Engineer: The target is the Macro domain of DNA ADP-ribosyl glycohydrolase from Mycobacterium bovis.

Target sequence: MITYGSGDLLRADTEALVNTVNCVGVMGKGIALQFKRRYPEMFTAYEKACKRGEVTIGKMFVVDTGQLDGPKHIINFPTKKHWRAPSKLAYIDAGLIDLIRVIRELNIASVAVPPLGVGNGGLDWEDVEQRLVSAFQQLPDVDAVIYPPSGGSRA

Starting minibinder sequence: QSKEERLDEVFDLSISVLARLYDAHEEGPEALVETLEELIGEANEEEAELARILREYADQVEADPGAANPERFEEFMDRVHEWFQARIRAIAQ

A model of the two together, with the target as the first chain:
Amino acid sequence: MITYGSGDLLRADTEALVNTVNCVGVMGKGIALQFKRRYPEMFTAYEKACKRGEVTIGKMFVVDTGQLDGPKHIINFPTKKHWRAPSKLAYIDAGLIDLIRVIRELNIASVAVPPLGVGNGGLDWEDVEQRLVSAFQQLPDVDAVIYPPSGGSRA
Amino acid sequence: QSKEERLDEVFDLSISVLARLYDAHEEGPEALVETLEELIGEANEEEAELARILREYADQVEADPGAANPERFEEFMDRVHEWFQARIRAIAQ
């Protein structure tokens, strides 16, 4: 089931939260900075993975939160090669293939998704939204909560 | 020198090089060429391929400042990024 959320994605009631990241180990602005502040151990794992070349466009970097309450997974979705580089729709397309794979493998029942590559990444929301809807239609049993940029996202 | 120390060194170099290139691009084509030439001069033998990538772009921008447009600059930055990623992965194996 696809629904739209508003407000703070980090407070979503979903089993997984999707974060937007670059491939060079910095969470310095927008939603990524909020994730770094909220989940510092996740950031440490992400930074280490970047230093080893393990965070790449088209592949999710998933960190378990270890929490009894709240989300079980942070799914770091690389949308940019560097925090100053633009995003591209090709990066979103490749990443969504892997996001769907991860959701299936981990049997994730619900996920909160930010406006991938919009804002600082420079992509148009209409193009990204269309891709999100199409991807999550492949997962009819997953509750996908999509957060539009007009809801205050600044990734 | 340990694998972890080598990975840290290459990673730190990548952060520095990318930041300097982005900053120079914002200043303009003359600053970009100056920074490219500085980076070429700083490259060691293990960075010879990186130095060639830098030289090629520097020559293009020097001959035609229009080669510093956002599209061409990001194509160049993709090549630099991929060189660093390949280097890091080779060390991490």

Analyst: Every structure and binding outcome here comes from computation, with nothing measured.

Engineer: With Y22F and I88V, is the binder predicted to become less sticky toward the target?

Analyst: Yes, less sticky, so the starting design remains the parent. In binder helix 1, Phe22 keeps the tyrosine's contacts with target His82, Arg84 and Ala85. In helix 4, Ile88 rests against target Arg52, which the shorter valine only grazes. Binder Phe11 and Ile15 also lose target Val24. Despite a new salt bridge from binder Glu74 to target Lys88, looser packing may explain the decline.

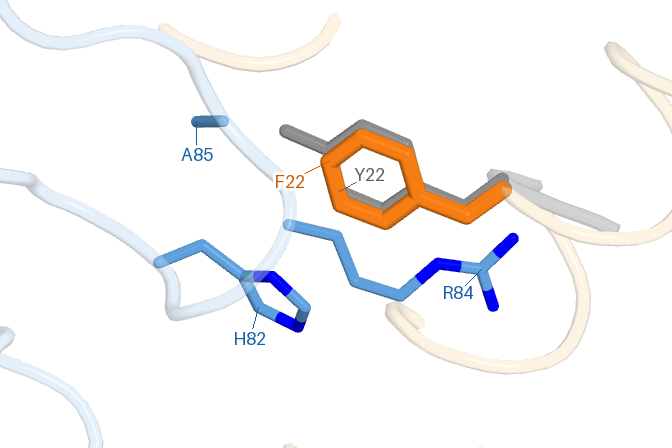
Y22F beside target His82, Arg84 and Ala85, with the old side chain gray, the new one orange and target residues blue. Dashes in these pictures mark polar contacts in a single prediction; some don't hold up in repeat predictions, and the text doesn't count them.

Engineer: Predicted gain, loss or no change from L18K with E74M?

Analyst: Loss, and the parent stays. Lys18 in helix 1 meets target His82, as leucine did. Met74 in helix 4 keeps target Pro86 and adds Ala85, which binder Tyr22 loses. The contacts say little about why, though both mutations make the binder more positive near a lysine- and arginine-rich surface.

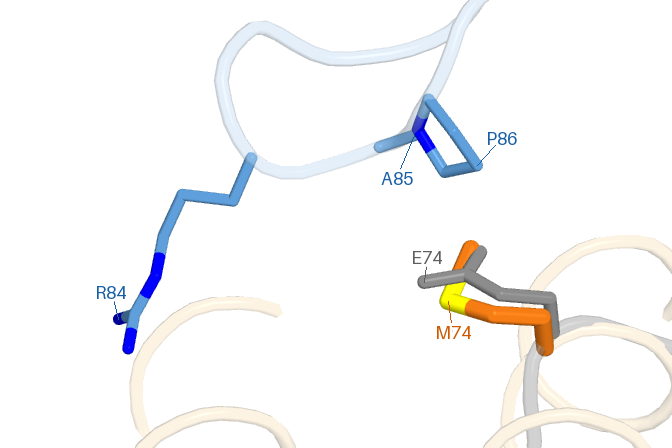
E74M with target Arg84, Ala85 and Pro86.

Engineer: Tell me whether D23F with A92E affects the modelled binding.

Analyst: It seems to: binding weakens sharply, with no reliable placement of the binder, so both are dropped. Asp23 in helix 1 forms a salt bridge with target Arg84, which phenylalanine cannot replace. Ala92 in helix 4 only brushes target Arg52. Losing the bridge is a plausible cause, but the glutamate may contribute.

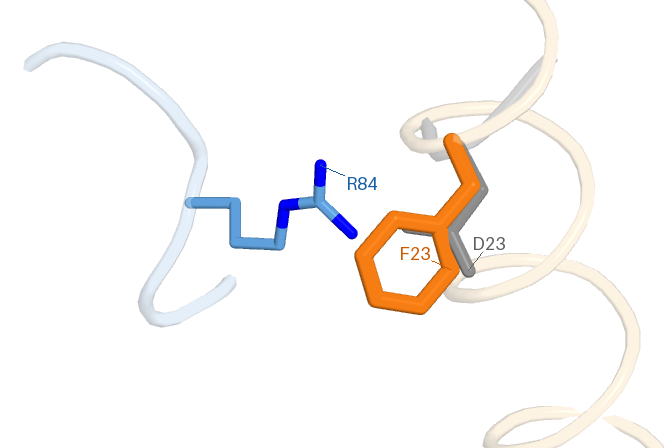
D23F near target Arg84, with the variant overlaid on the parent's pose.

Engineer: Do I15F and R89F make the binder less sticky in the prediction?

Analyst: Yes, and neither is kept. Ile15 in helix 1 sits against target Val24 and Trp83; phenylalanine keeps Trp83 but trades Val24 for Val26. Arg89 in helix 4 hydrogen-bonds to the backbone of target Gly53, while Phe89 finds no lasting partner. The salt bridge from binder Glu82 to target Lys81 also goes, so lost polar contacts may be the cost.

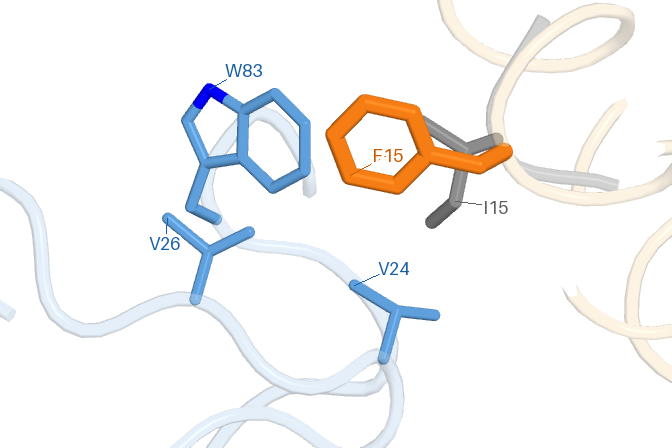
I15F among target Val24, Val26 and Trp83.

Engineer: For F11W with H81Y, is the prediction a gain, a loss or no change?

Analyst: A gain, and this variant becomes the parent. Phe11 in helix 1 lies against target Val24, Cys50 and Lys51. Tryptophan gives up Cys50 and keeps Lys51, and its ring NH allows a hydrogen bond to the Val24 backbone. In helix 4, His81 touches only target Lys81, whereas tyrosine also reaches Cys23 and Val24. Either mutation could help.

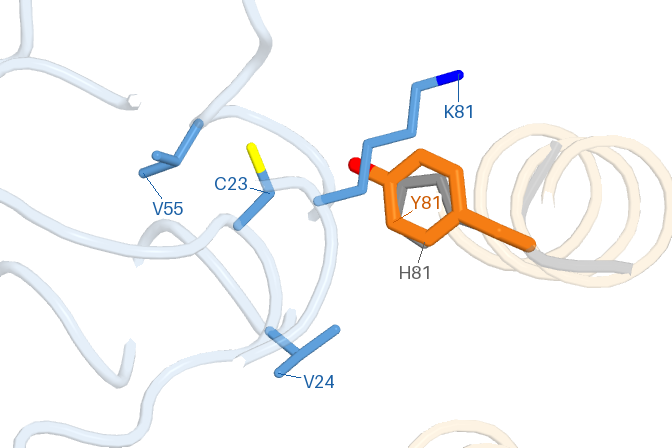
H81Y with target Cys23, Val24, Val55 and Lys81.

Engineer: Does Y22K with D23P affect predicted binding?

Analyst: It appears to: binding is much weaker and no dependable binding position emerges, so the parent stands. Binder Tyr22 leans on target His82 and Arg84, and Asp23 pairs with that arginine. Lysine would bring a like charge there, while proline removes the acid and may distort helix 1.

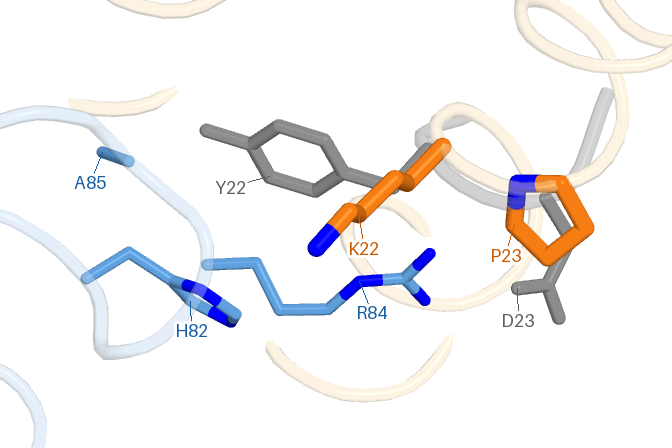
Y22K and D23P near target His82, Arg84 and Ala85, with the variant overlaid on the parent's pose.

Engineer: With A19E and I88K, should we expect a less sticky binder?

Analyst: No, a stickier one is predicted, and both carry forward. Ala19 in helix 1 hardly reaches target Arg84. Glutamate forms a salt bridge with it, hydrogen-bonds to target His82 and Trp83, and rests against the tryptophan. Binder Lys88 extends the isoleucine's contact with target Arg52 to Lys51 and Gly53, and binder Leu7 now meets Arg52 too. Both longer side chains add contacts, so the credit can't be divided.

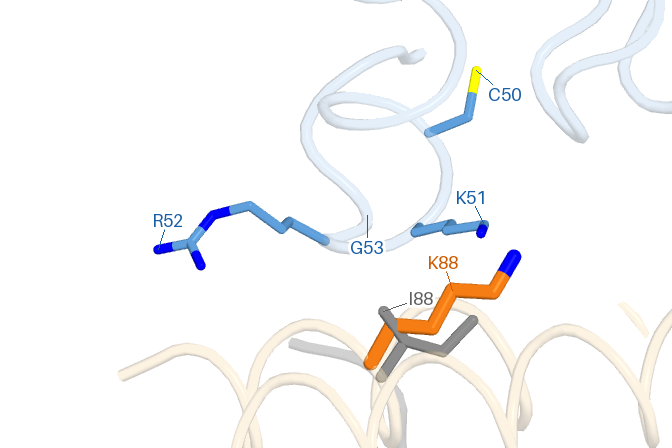
I88K beside target Cys50, Lys51, Arg52 and Gly53.

Engineer: Gain, loss or no change expected from D78Y with Y81D?

Analyst: A large predicted loss, leaving the parent in place. Asp78 in helix 4 forms salt bridges with target Lys81 and Lys88; tyrosine merely lies against Lys81. Binder Asp81 loses the ring's contact with target Cys23 and scarcely meets Lys81, and binder Glu82 loses its bridge as well. Moving the acid one turn along the helix apparently fails to replace it.

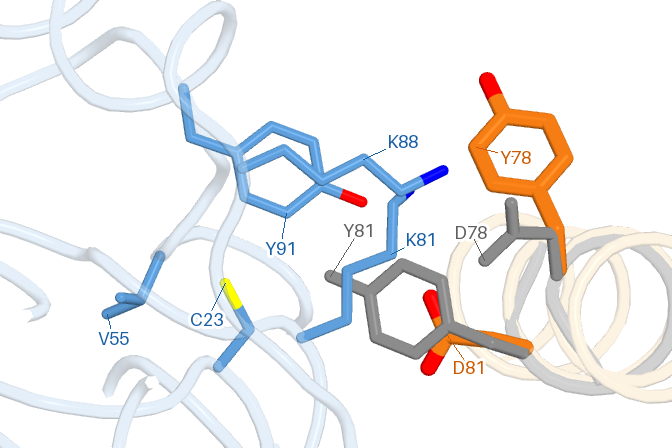
D78Y and Y81D with target Cys23, Val55, Lys81, Lys88 and Tyr91.

Engineer: Tell me whether D78W with Q85T changes the computed binding.

Analyst: It seems to: binding weakens greatly, and both are discarded. Binder Trp78 contacts target Lys81 and Tyr91 but forfeits the aspartate's salt bridges. Gln85, also in helix 4, skims target Cys23, Gly53, Val55 and Thr56; threonine skims only Gly53. Since the glutamine's contacts are faint, the missing charge at 78 is the likelier cause.

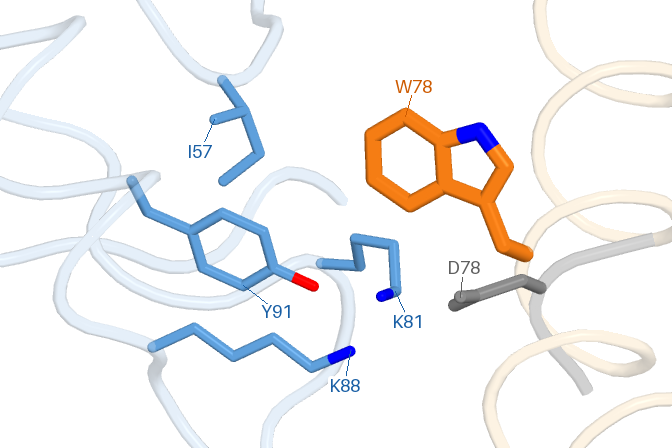
D78W with target Ile57, Lys81, Lys88 and Tyr91.

Engineer: Is the variant with S14D and Y81H predicted to be less sticky?

Analyst: No, stickier, making it the new parent. Ser14 in helix 1 has no stable target contact, and aspartate only just reaches target Val24 and His82. The restored binder His81 keeps target Lys81 and exchanges Cys23 for His82, which binder Tyr22 lets go. These contacts don't clearly explain the gain, though extra negative charge may suit this basic surface.

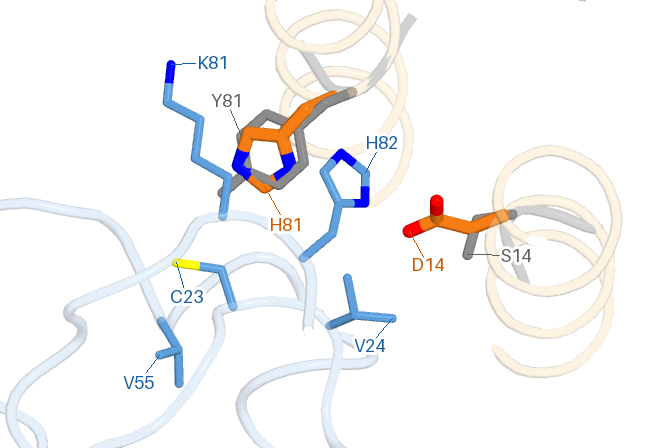
Y81H and S14D with target Cys23, Val24, Val55, Lys81 and His82.

Engineer: E26A with E74Q: gain, loss or no change in the prediction?

Analyst: A large loss, so neither stays. Glu26 in helix 1 pairs with target Arg84, while alanine makes no consistent contact. The binder docks differently: Gln74 leaves the glutamate's spot at target Pro86, hydrogen-bonds to the Ile57 backbone and touches Gly58. Removing two acids may undermine the original arrangement.

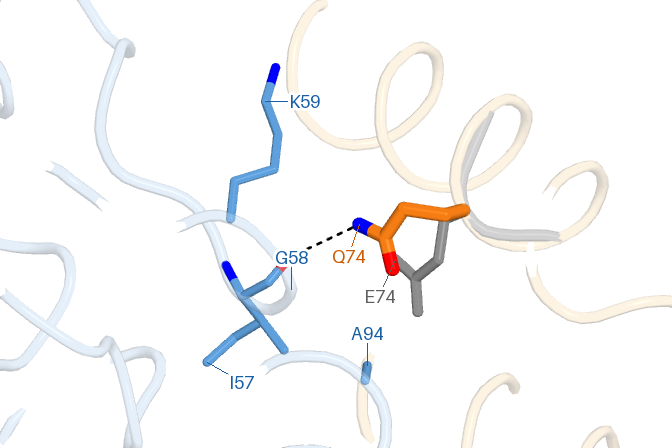
E74Q near target Ile57, Gly58, Lys59 and Ala94, with the parent overlaid on the new pose.

Engineer: Do D78Y and H81D have an effect on modelled binding?

Analyst: They seem to: it weakens severely, and the parent is unchanged. Binder Tyr78 again touches target Lys81 without the bridges to Lys81 and Lys88. Binder Asp81 keeps target Lys81 but loses the histidine's contact with His82. Every replacement of Asp78 so far accompanies a large loss, which suggests it matters, although it never changes alone.

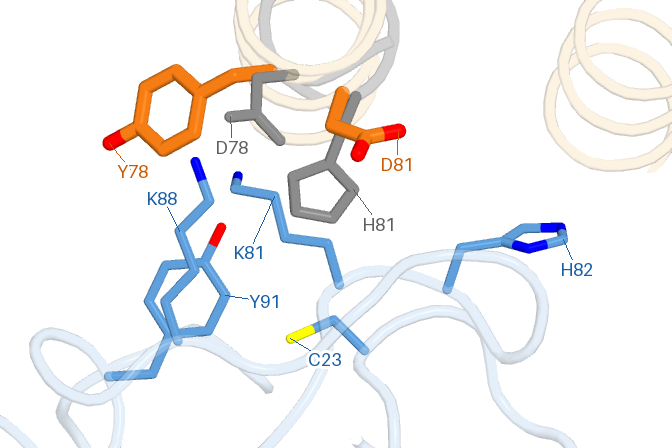
D78Y and H81D with target Cys23, Lys81, His82, Lys88 and Tyr91.

Engineer: With E74K and R89S, does predicted stickiness fall?

Analyst: Yes, steeply, so both are dropped. The binder shifts to another pose, where position 74 meets target Ile97 instead of Pro86. Binder Ser89 lacks the arginine's hydrogen bond and packing at target Gly53. Either the charge reversal or the lost anchor could unseat helix 4.

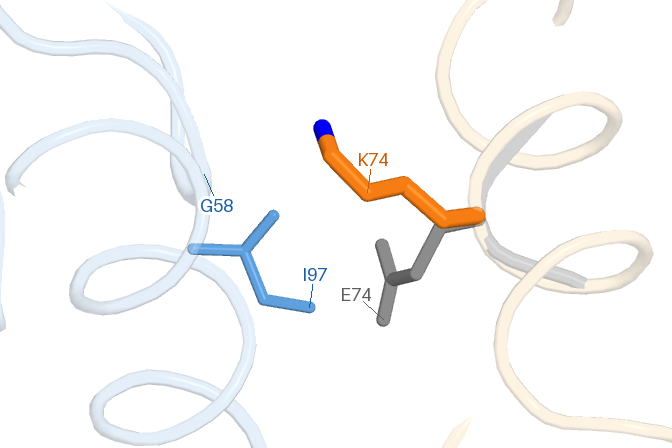
E74K near target Gly58 and Ile97, with the parent overlaid on the new pose.

Engineer: Computed gain, loss or no change from D8E with L18I?

Analyst: Essentially no change, and the parent is retained. Both are conservative swaps in helix 1. Glu8 preserves the aspartate's salt bridge to target Lys51, and Ile18 meets target His82, Trp83 and Arg84 just as leucine does. New contacts from binder Ile15 to target Val26 and binder Tyr22 to target His82 bring no evident benefit.

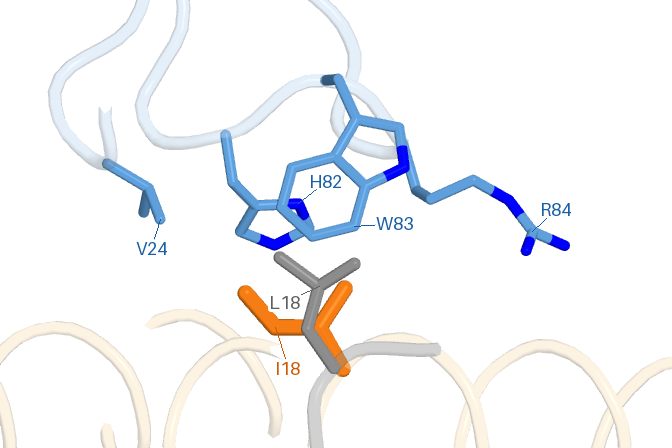
L18I with target Val24, His82, Trp83 and Arg84.

Engineer: Tell me whether L18E with H81F affects predicted binding.

Analyst: It doesn't appear to, so the parent stays. Binder Glu18 keeps target His82 but loses Trp83 and Arg84. Binder Phe81 keeps target Lys81 and swaps His82 for Cys23 and Val24, while binder Tyr22 regains His82. The changes may offset each other, or both positions may be tolerant.

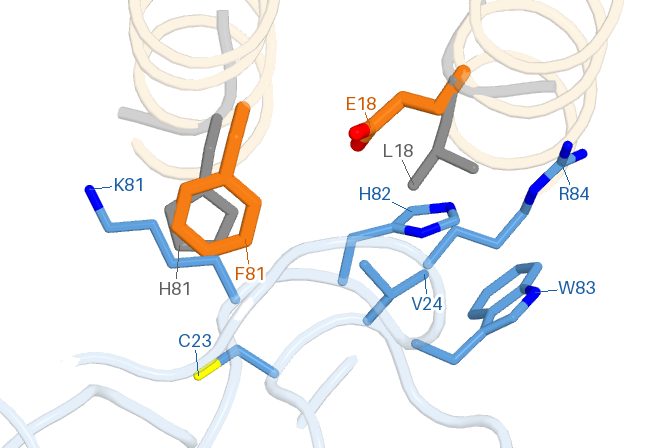
H81F and L18E with target Cys23, Val24, Lys81, His82, Trp83 and Arg84.

Engineer: Which design comes out best overall?

Analyst: The current parent, carrying F11W, S14D, A19E and I88K, with position 81 back to histidine. It is predicted to bind far better than the starting design, through a confidently modelled interface.

Final sequence: QSKEERLDEVWDLDISVLERLYDAHEEGPEALVETLEELIGEANEEEAELARILREYADQVEADPGAANPERFEEFMDRVHEWFQARKRAIAQ

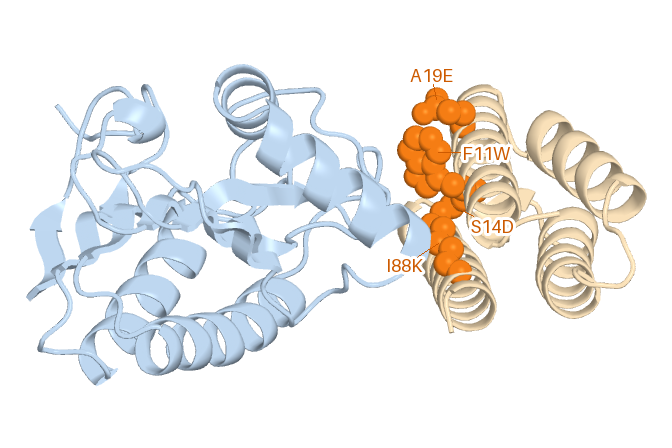
The final complex, with the target pale blue, the binder pale orange and side chains that differ from the start as orange spheres.

Engineer: What does this target want from a binder?

Analyst: The predictions favor acids facing its basic residues. On helix 1, Glu19, Asp23 and Glu26 gather around target Arg84, and either aspartate or glutamate at 8 pairs with target Lys51. On helix 4, Asp78 bridges target Lys81 and Lys88, supported by Glu82, while Glu74 sits at target Pro86.

They also favor nonpolar packing from binder Ile15 at target Val24 and Trp83, and from Tyr22 at target Arg84 and Ala85. A ring suits binder position 81, whether histidine, tyrosine or phenylalanine, and position 18 allows some variety. Binder Trp11, Gln85 and Arg89 hydrogen-bond to the target backbone at Val24, Val55 and Gly53 respectively, and a long side chain at binder 88 covers target Lys51 through Gly53.

The predictions argue against aromatics at binder 78, aspartate at 81, removing the acids at 23, 26 or 74, and replacing Arg89. Because mutations come in pairs, each single-position preference remains an inference.